A phenylalanine in a loop, with acidic residues on either side, is the most distinctive residue of this site on a Roadblock/LAMTOR2 domain-containing protein from Burkholderiales. Next to that loop runs a helical face rich in alanine and serine.

The target sequence is: MHIENHIKIAAEAVIEKLMADVKGIKAVVISTEDGFEVAARVENTAQVARLSAMASSLAALSAVAGEESQLGNCDNVTIGAANGHLIMLQARHHKVGLIVSVITGKDVIIGQALYFAKLAAKTLQQA

The starting design, an 87-residue minibinder, is: SDKKEAVDVSKYFVEILQAIVKLVENAKADDGERQAYILRELRKAIKRIKAIIKEIEDTPDIDEDEAESLFKEASRILRAVAKLAFR

A model of the two together, with the target as the first chain:
Amino acid sequence: MHIENHIKIAAEAVIEKLMADVKGIKAVVISTEDGFEVAARVENTAQVARLSAMASSLAALSAVAGEESQLGNCDNVTIGAANGHLIMLQARHHKVGLIVSVITGKDVIIGQALYFAKLAAKTLQQA
Amino acid sequence: SDKKEAVDVSKYFVEILQAIVKLVENAKADDGERQAYILRELRKAIKRIKAIIKEIEDTPDIDEDEAESLFKEASRILRAVAKLAFR
């Protein structure tokens, strides 16, 4: 998959900043809406493909849910679980649809993580 | 690497759709005809994505643009059938 270099550079930069701003992030994957990796920070590279495929699927389902509920465009999906949180945000760059996926530990305050993930997505959208 | 990534991600697409099939099969349907239609479309999607995976795997010198096109087709199929199953 071909992704423009400045988008890859921006994606790496927002991952670094997000990891610095939010203690307890376990994984970050930035992928295309199609499920292809742009940049990642993970413990196991197998996580990238799994998270990318999951992000594509969740984005499609959440878009339908938002539309059917007359909420408009879906901005984010968050999942709170026993061992942590999953945060997924769309970054609708004019050349390529991007998704920011973040896995955190259970001790992370979800609102804080979401706030900084939104900043990352906004930066990507404007890259 | 892009070929391997396309295959790996597409295999997860299949796993996701197979899980959705199980959910739809086990759901108590008010409209059996619609349930059957959704299951048929899900199974078609799985079959096509599996064929895409095989085509990429069986073509060792596949052009990167061709592999990308096949992968994007797999992604479009997943998203279309997910929308169908939700509605």

Every structure and every effect here comes from comparing computed models of the interface, and none is measured. Each mutant puts one edit into the running best binder, which at first is the starting design.

With V9->K in place on binder helix 1, the target is predicted to be engaged worse than by the running best. Neither design has a reliable placement on the target, so contacts cannot explain the drop. V9 stays.

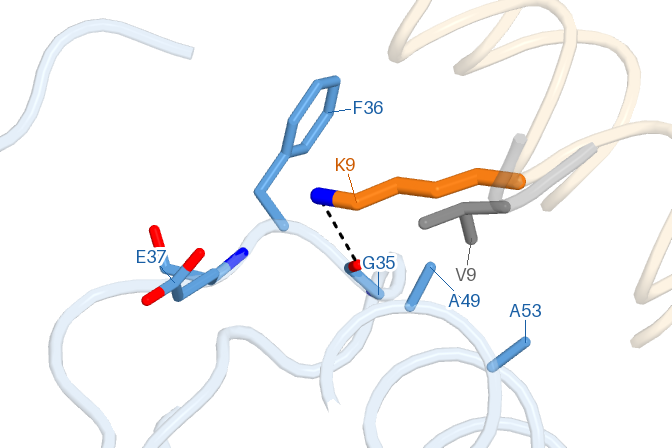
V9->K, with the old side chain in gray, the new one in orange, and target G35, F36, E37, A49 and A53 in blue. Dashes in these pictures mark polar contacts in a single prediction; some don't hold up in repeat predictions, and the text doesn't count them.

The Y12->V substitution reduces predicted affinity for the target. It trades a large aromatic on helix 1 for a small branched side chain, but the binding mode is too uncertain to say what is lost. Y12 stays.

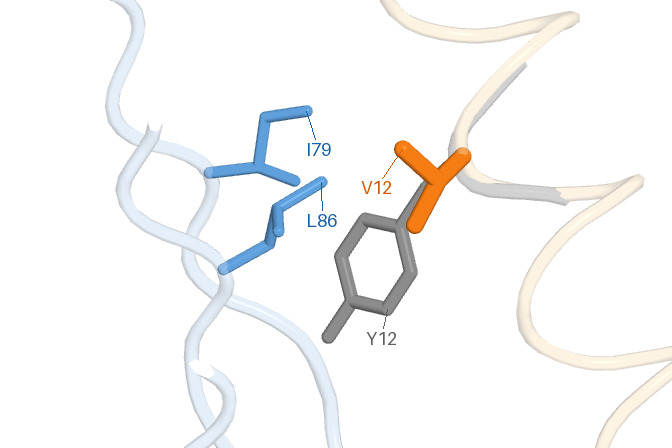
Y12->V, with the old binder laid onto the new pose beside target I79 and L86.

The R87->P variant will presumably show weaker binding than the running best. Proline removes a positive side chain from the binder's C-terminal loop, though again neither model is dependable enough to supply a reason. The edit is dropped.

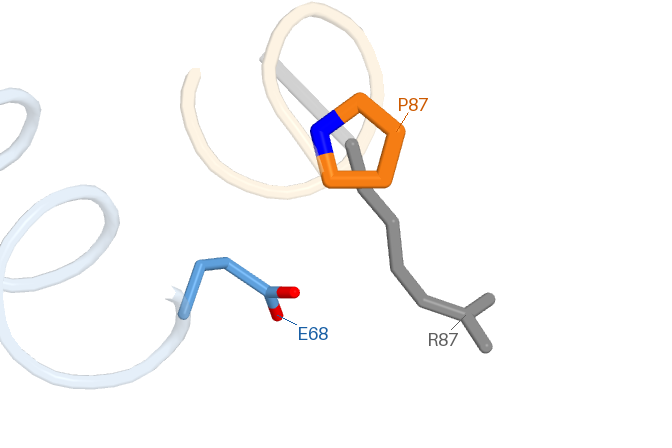
R87->P near target E68.

When A82->I is introduced into the running best, modelled binding to the target improves greatly. The alanine version has no trustworthy docking, whereas I82, on helix 3, rests against target S57, A60 and L61. The larger hydrophobic side chain probably fills space over the target helix that a methyl group cannot reach, helping to settle the binder in one orientation. I82 is carried forward.

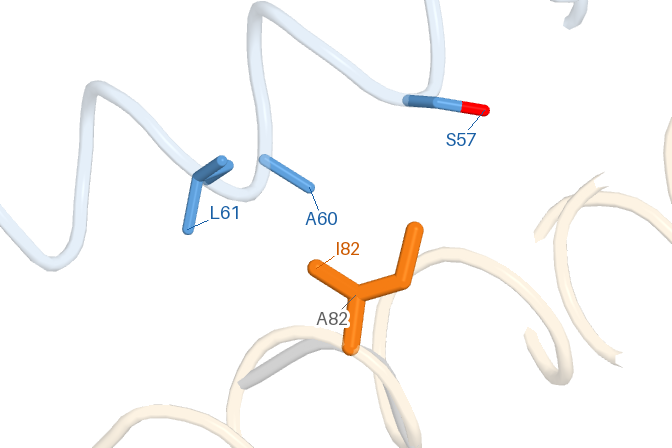
A82->I with target S57, A60 and L61.

When P60->D is applied, contact with the target should persist essentially unchanged in the model. Neither residue makes lasting contact with the target from this binder loop, which likely explains the indifference. P60 stays.

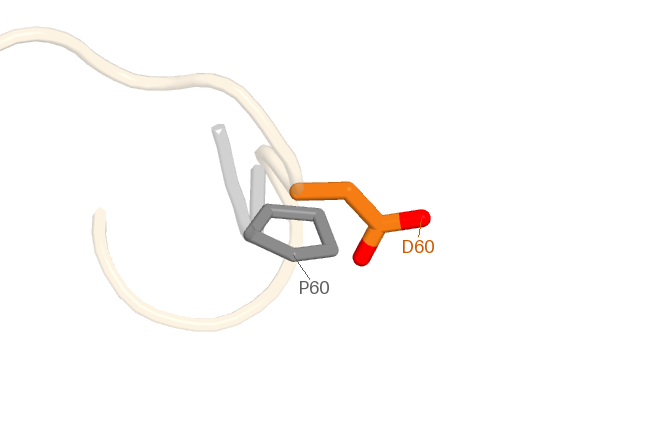
P60->D, with no target residue close enough to be drawn.

Introducing D2->E into the binder keeps its predicted affinity about where it is. Both acids hydrogen-bond from helix 1 to the backbone of target M1. Glutamate gives up the packing against M1, while binder Y12 picks up target A53, and these small shifts may cancel. D2 stays.

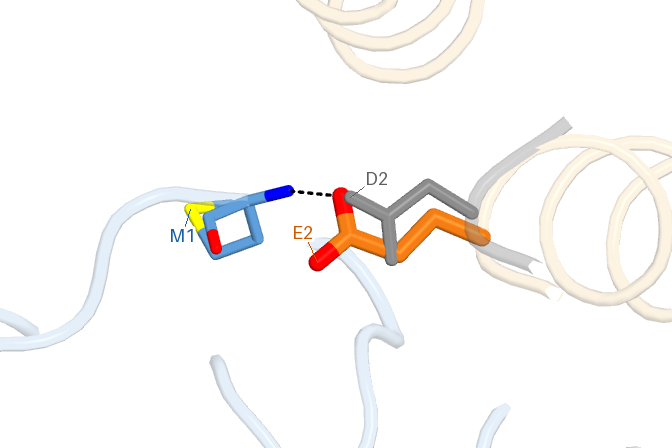
D2->E beside target M1.

With E5->K in place, the target is expected to be engaged better than by the running best. On helix 1, E5 lies against target F36 and hydrogen-bonds to the backbone of target E37, but it also brings its negative charge close to that acid. K5 forms a salt bridge with E37 instead. Turning repulsion into attraction seems to outweigh the contacts given up, and K5 joins I82 in the running best.

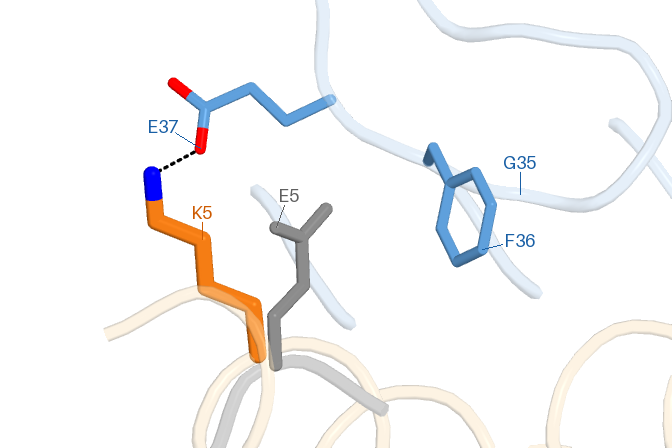
E5->K with target G35, F36 and E37.

The E68->I substitution is roughly neutral with respect to computed affinity. Both side chains lean on target M1 from helix 3, suggesting that this contact does not need a charge. E68 stays.

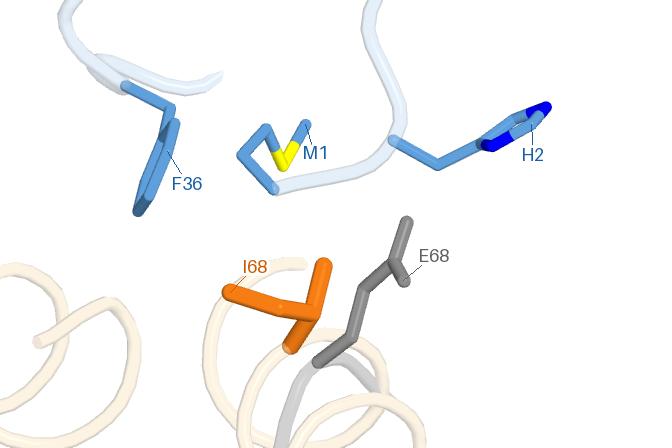
E68->I with target M1, H2 and F36.

The E68->N variant is predicted to bind more weakly than the running best. Asparagine still touches target M1, so the contacts do not explain the result. Lost charge alone is an unlikely cause, since isoleucine is tolerated, but asparagine's poorer helix propensity might contribute. E68 is kept again.

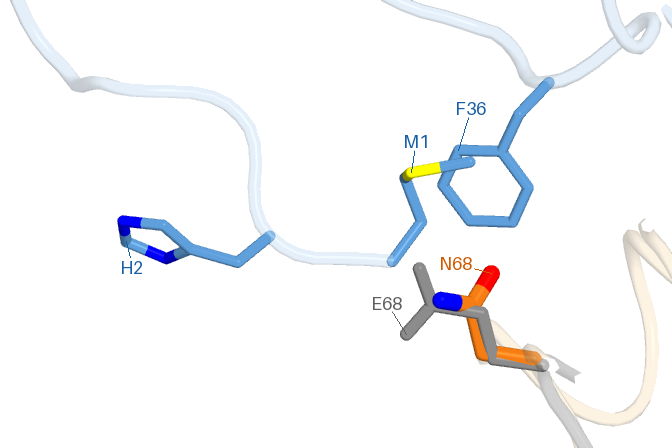
E68->N with target M1, H2 and F36.

When V9->H is introduced into the running best, predicted binding declines sharply. V9 nestles against target A49 and A53, and with histidine the binder can no longer be placed reliably. The polar ring is probably too bulky for a spot facing two alanines. V9 stays.

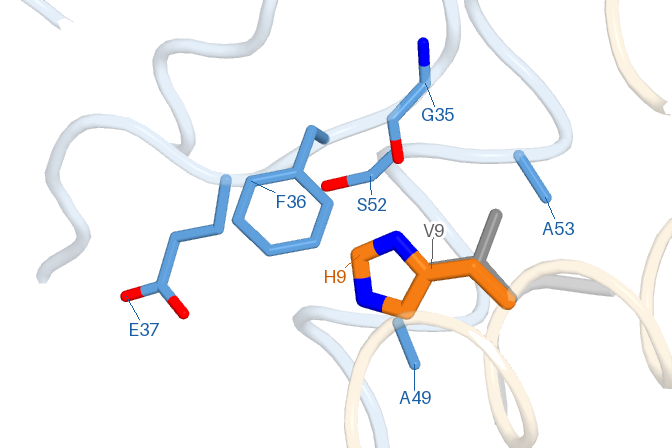
V9->H with target G35, F36, E37, A49, S52 and A53.

When L78->N is applied, modelled contact with the target should strengthen. L78, on helix 3, simply rests on target S57, whereas N78 hydrogen-bonds to it, and an amide is plausibly the better partner for a serine. Elsewhere, binder V9 gains contact with target G35, binder F13 reaches target S56, and binder S75 hydrogen-bonds to target D34, which suggests that both helices seat more closely. N78 is carried forward with K5 and I82.

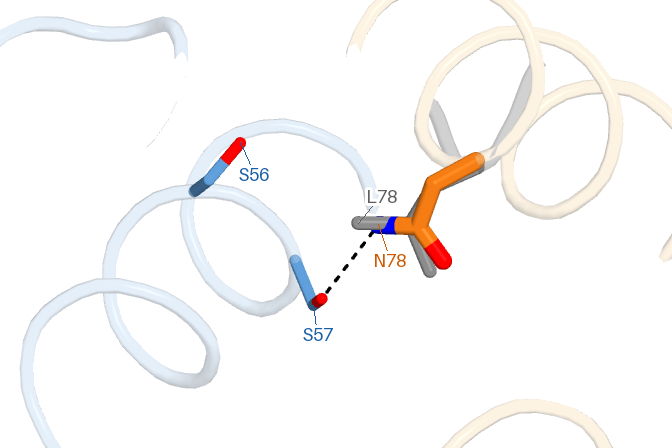
L78->N beside target S56 and S57.

Introducing Y12->G into the binder lowers its computed affinity. The tyrosine spreads across target A49, R50 and A53, while glycine only grazes A53. Binder R79 also loses its hydrogen bond to the backbone of target E33. Lost packing is the likely cost, perhaps compounded by a more flexible helix. Y12 stays.

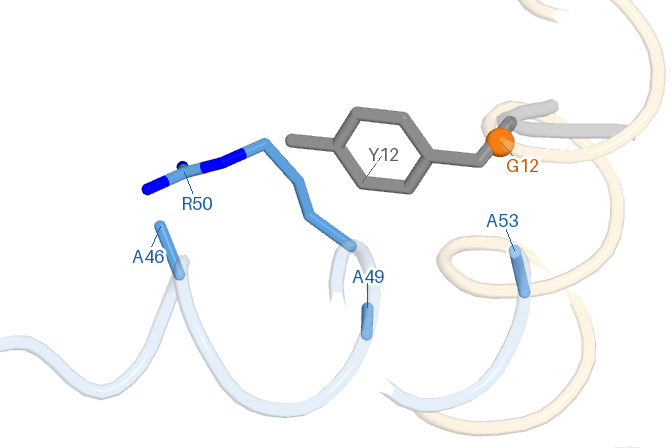
Y12->G with target A46, A49, R50 and A53.

With D8->L in place, the target is predicted to be engaged about as well as by the running best. D8, on helix 1, just brushes target A49, and leucine makes fuller contact with it. That extra packing apparently adds little, and D8 stays.

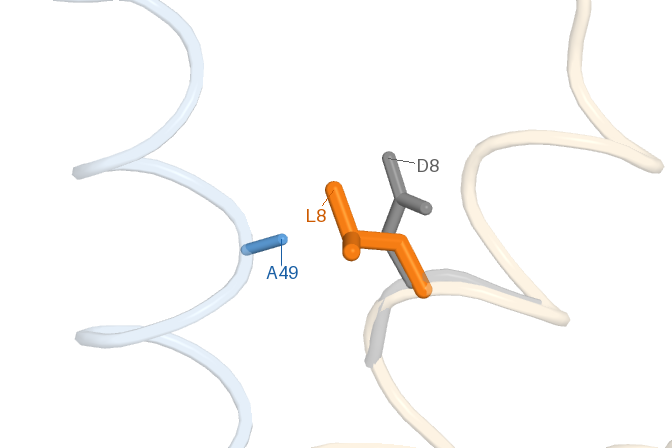
D8->L beside target A49.

The V9->H substitution, now made alongside N78, greatly reduces predicted affinity. Valine fits against target G35, A49 and A53. Histidine keeps A49, touches F36 and hydrogen-bonds to the G35 backbone, but leaves A53. Binder D2, Y12 and F13 lose their packing against target F36, A53 and S56 respectively, as though the ring props helix 1 away. A new salt bridge from binder R87 to target E68 does not compensate, and V9 stays.

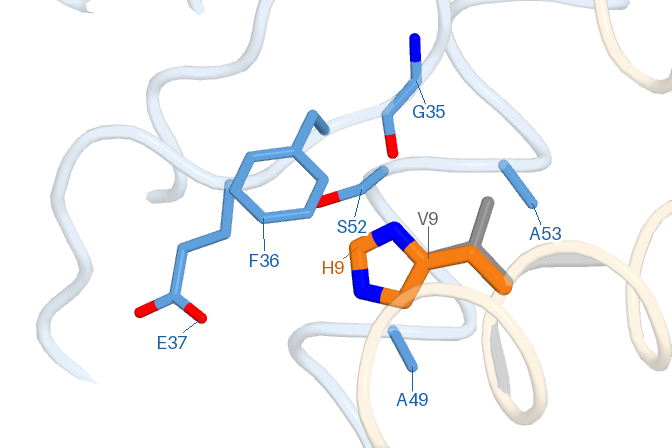
V9->H among target G35, F36, E37, A49, S52 and A53.

The Y12->P variant is expected to show weaker binding than the running best. Proline still meets target R50 and A53 but misses A49, and binder I16 loses its contact with target A53. Proline covers less surface and may also distort helix 1, so the loss could have either cause. Y12 stays.

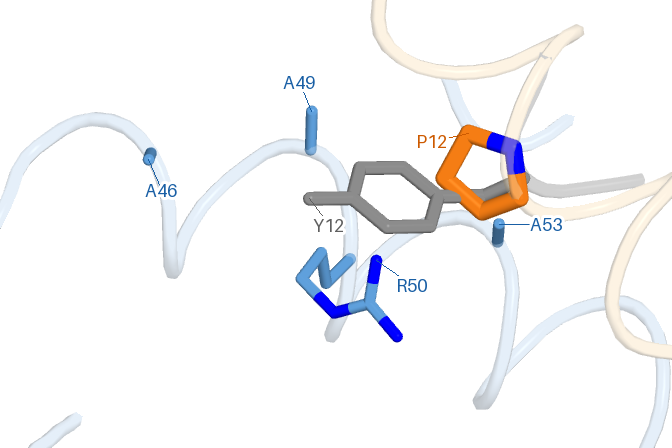
Y12->P with target A46, A49, R50 and A53.

When F71->V is introduced into the running best, computed binding declines steeply. From helix 3, F71 spans target M1, D34, G35 and F36, of which valine reaches only F36. Binder D2 also loses its hydrogen bond to the M1 backbone and its contact with F36. Binder A6 and K72 now touch F36, but apparently cannot replace a ring that links the target's N-terminus and loop. F71 stays.

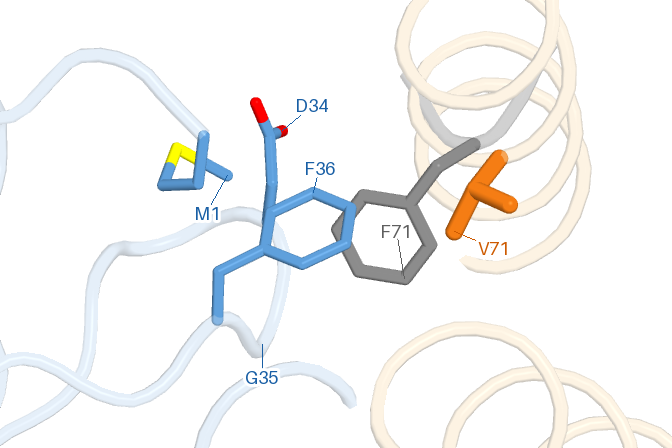
F71->V with target M1, D34, G35 and F36.

The overall best design carries E5->K, L78->N and A82->I. It is predicted to bind far better than the start, and its interface is modelled with confidence.

Its sequence is: SDKKKAVDVSKYFVEILQAIVKLVENAKADDGERQAYILRELRKAIKRIKAIIKEIEDTPDIDEDEAESLFKEASRINRAVIKLAFR

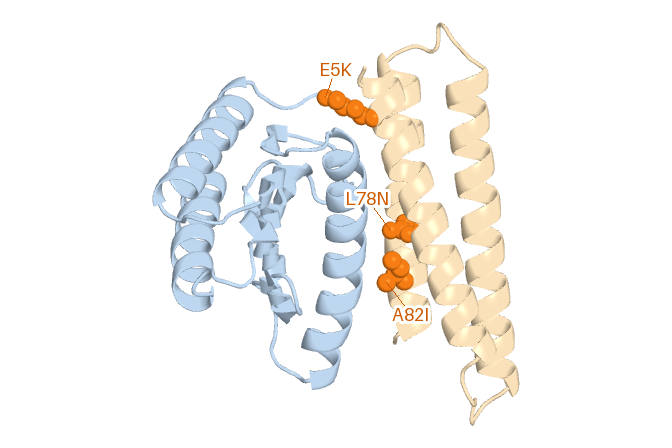
The whole final complex, with the target in pale blue, the binder in pale orange and the side chains that differ from the start as orange spheres.

The predictions favor a binder that covers both the target's helical face and its acidic loop, using helices 1 and 3. On the helical face, that means a compact hydrophobe at binder position 9, a broad aromatic at 12, a hydrogen-bonding partner for target S57 at 78, and a substantial hydrophobe at 82. Binder F13, I16, K83 and F86 extend this packing, and R87 pairs with target E67, although their individual contributions to this interface are not established.

At the loop, the models favor a large aromatic at binder position 71 and a positive charge at 5, opposite target E37. Binder S75 and R79, neither of which is varied, add polar contacts to target D34. Binder positions 2, 8 and 60 tolerate the edits tried, and 68 accepts isoleucine but not asparagine. The predictions argue against an acid facing target E37, a larger polar residue at binder position 9, and small side chains at 12, 71 or 82.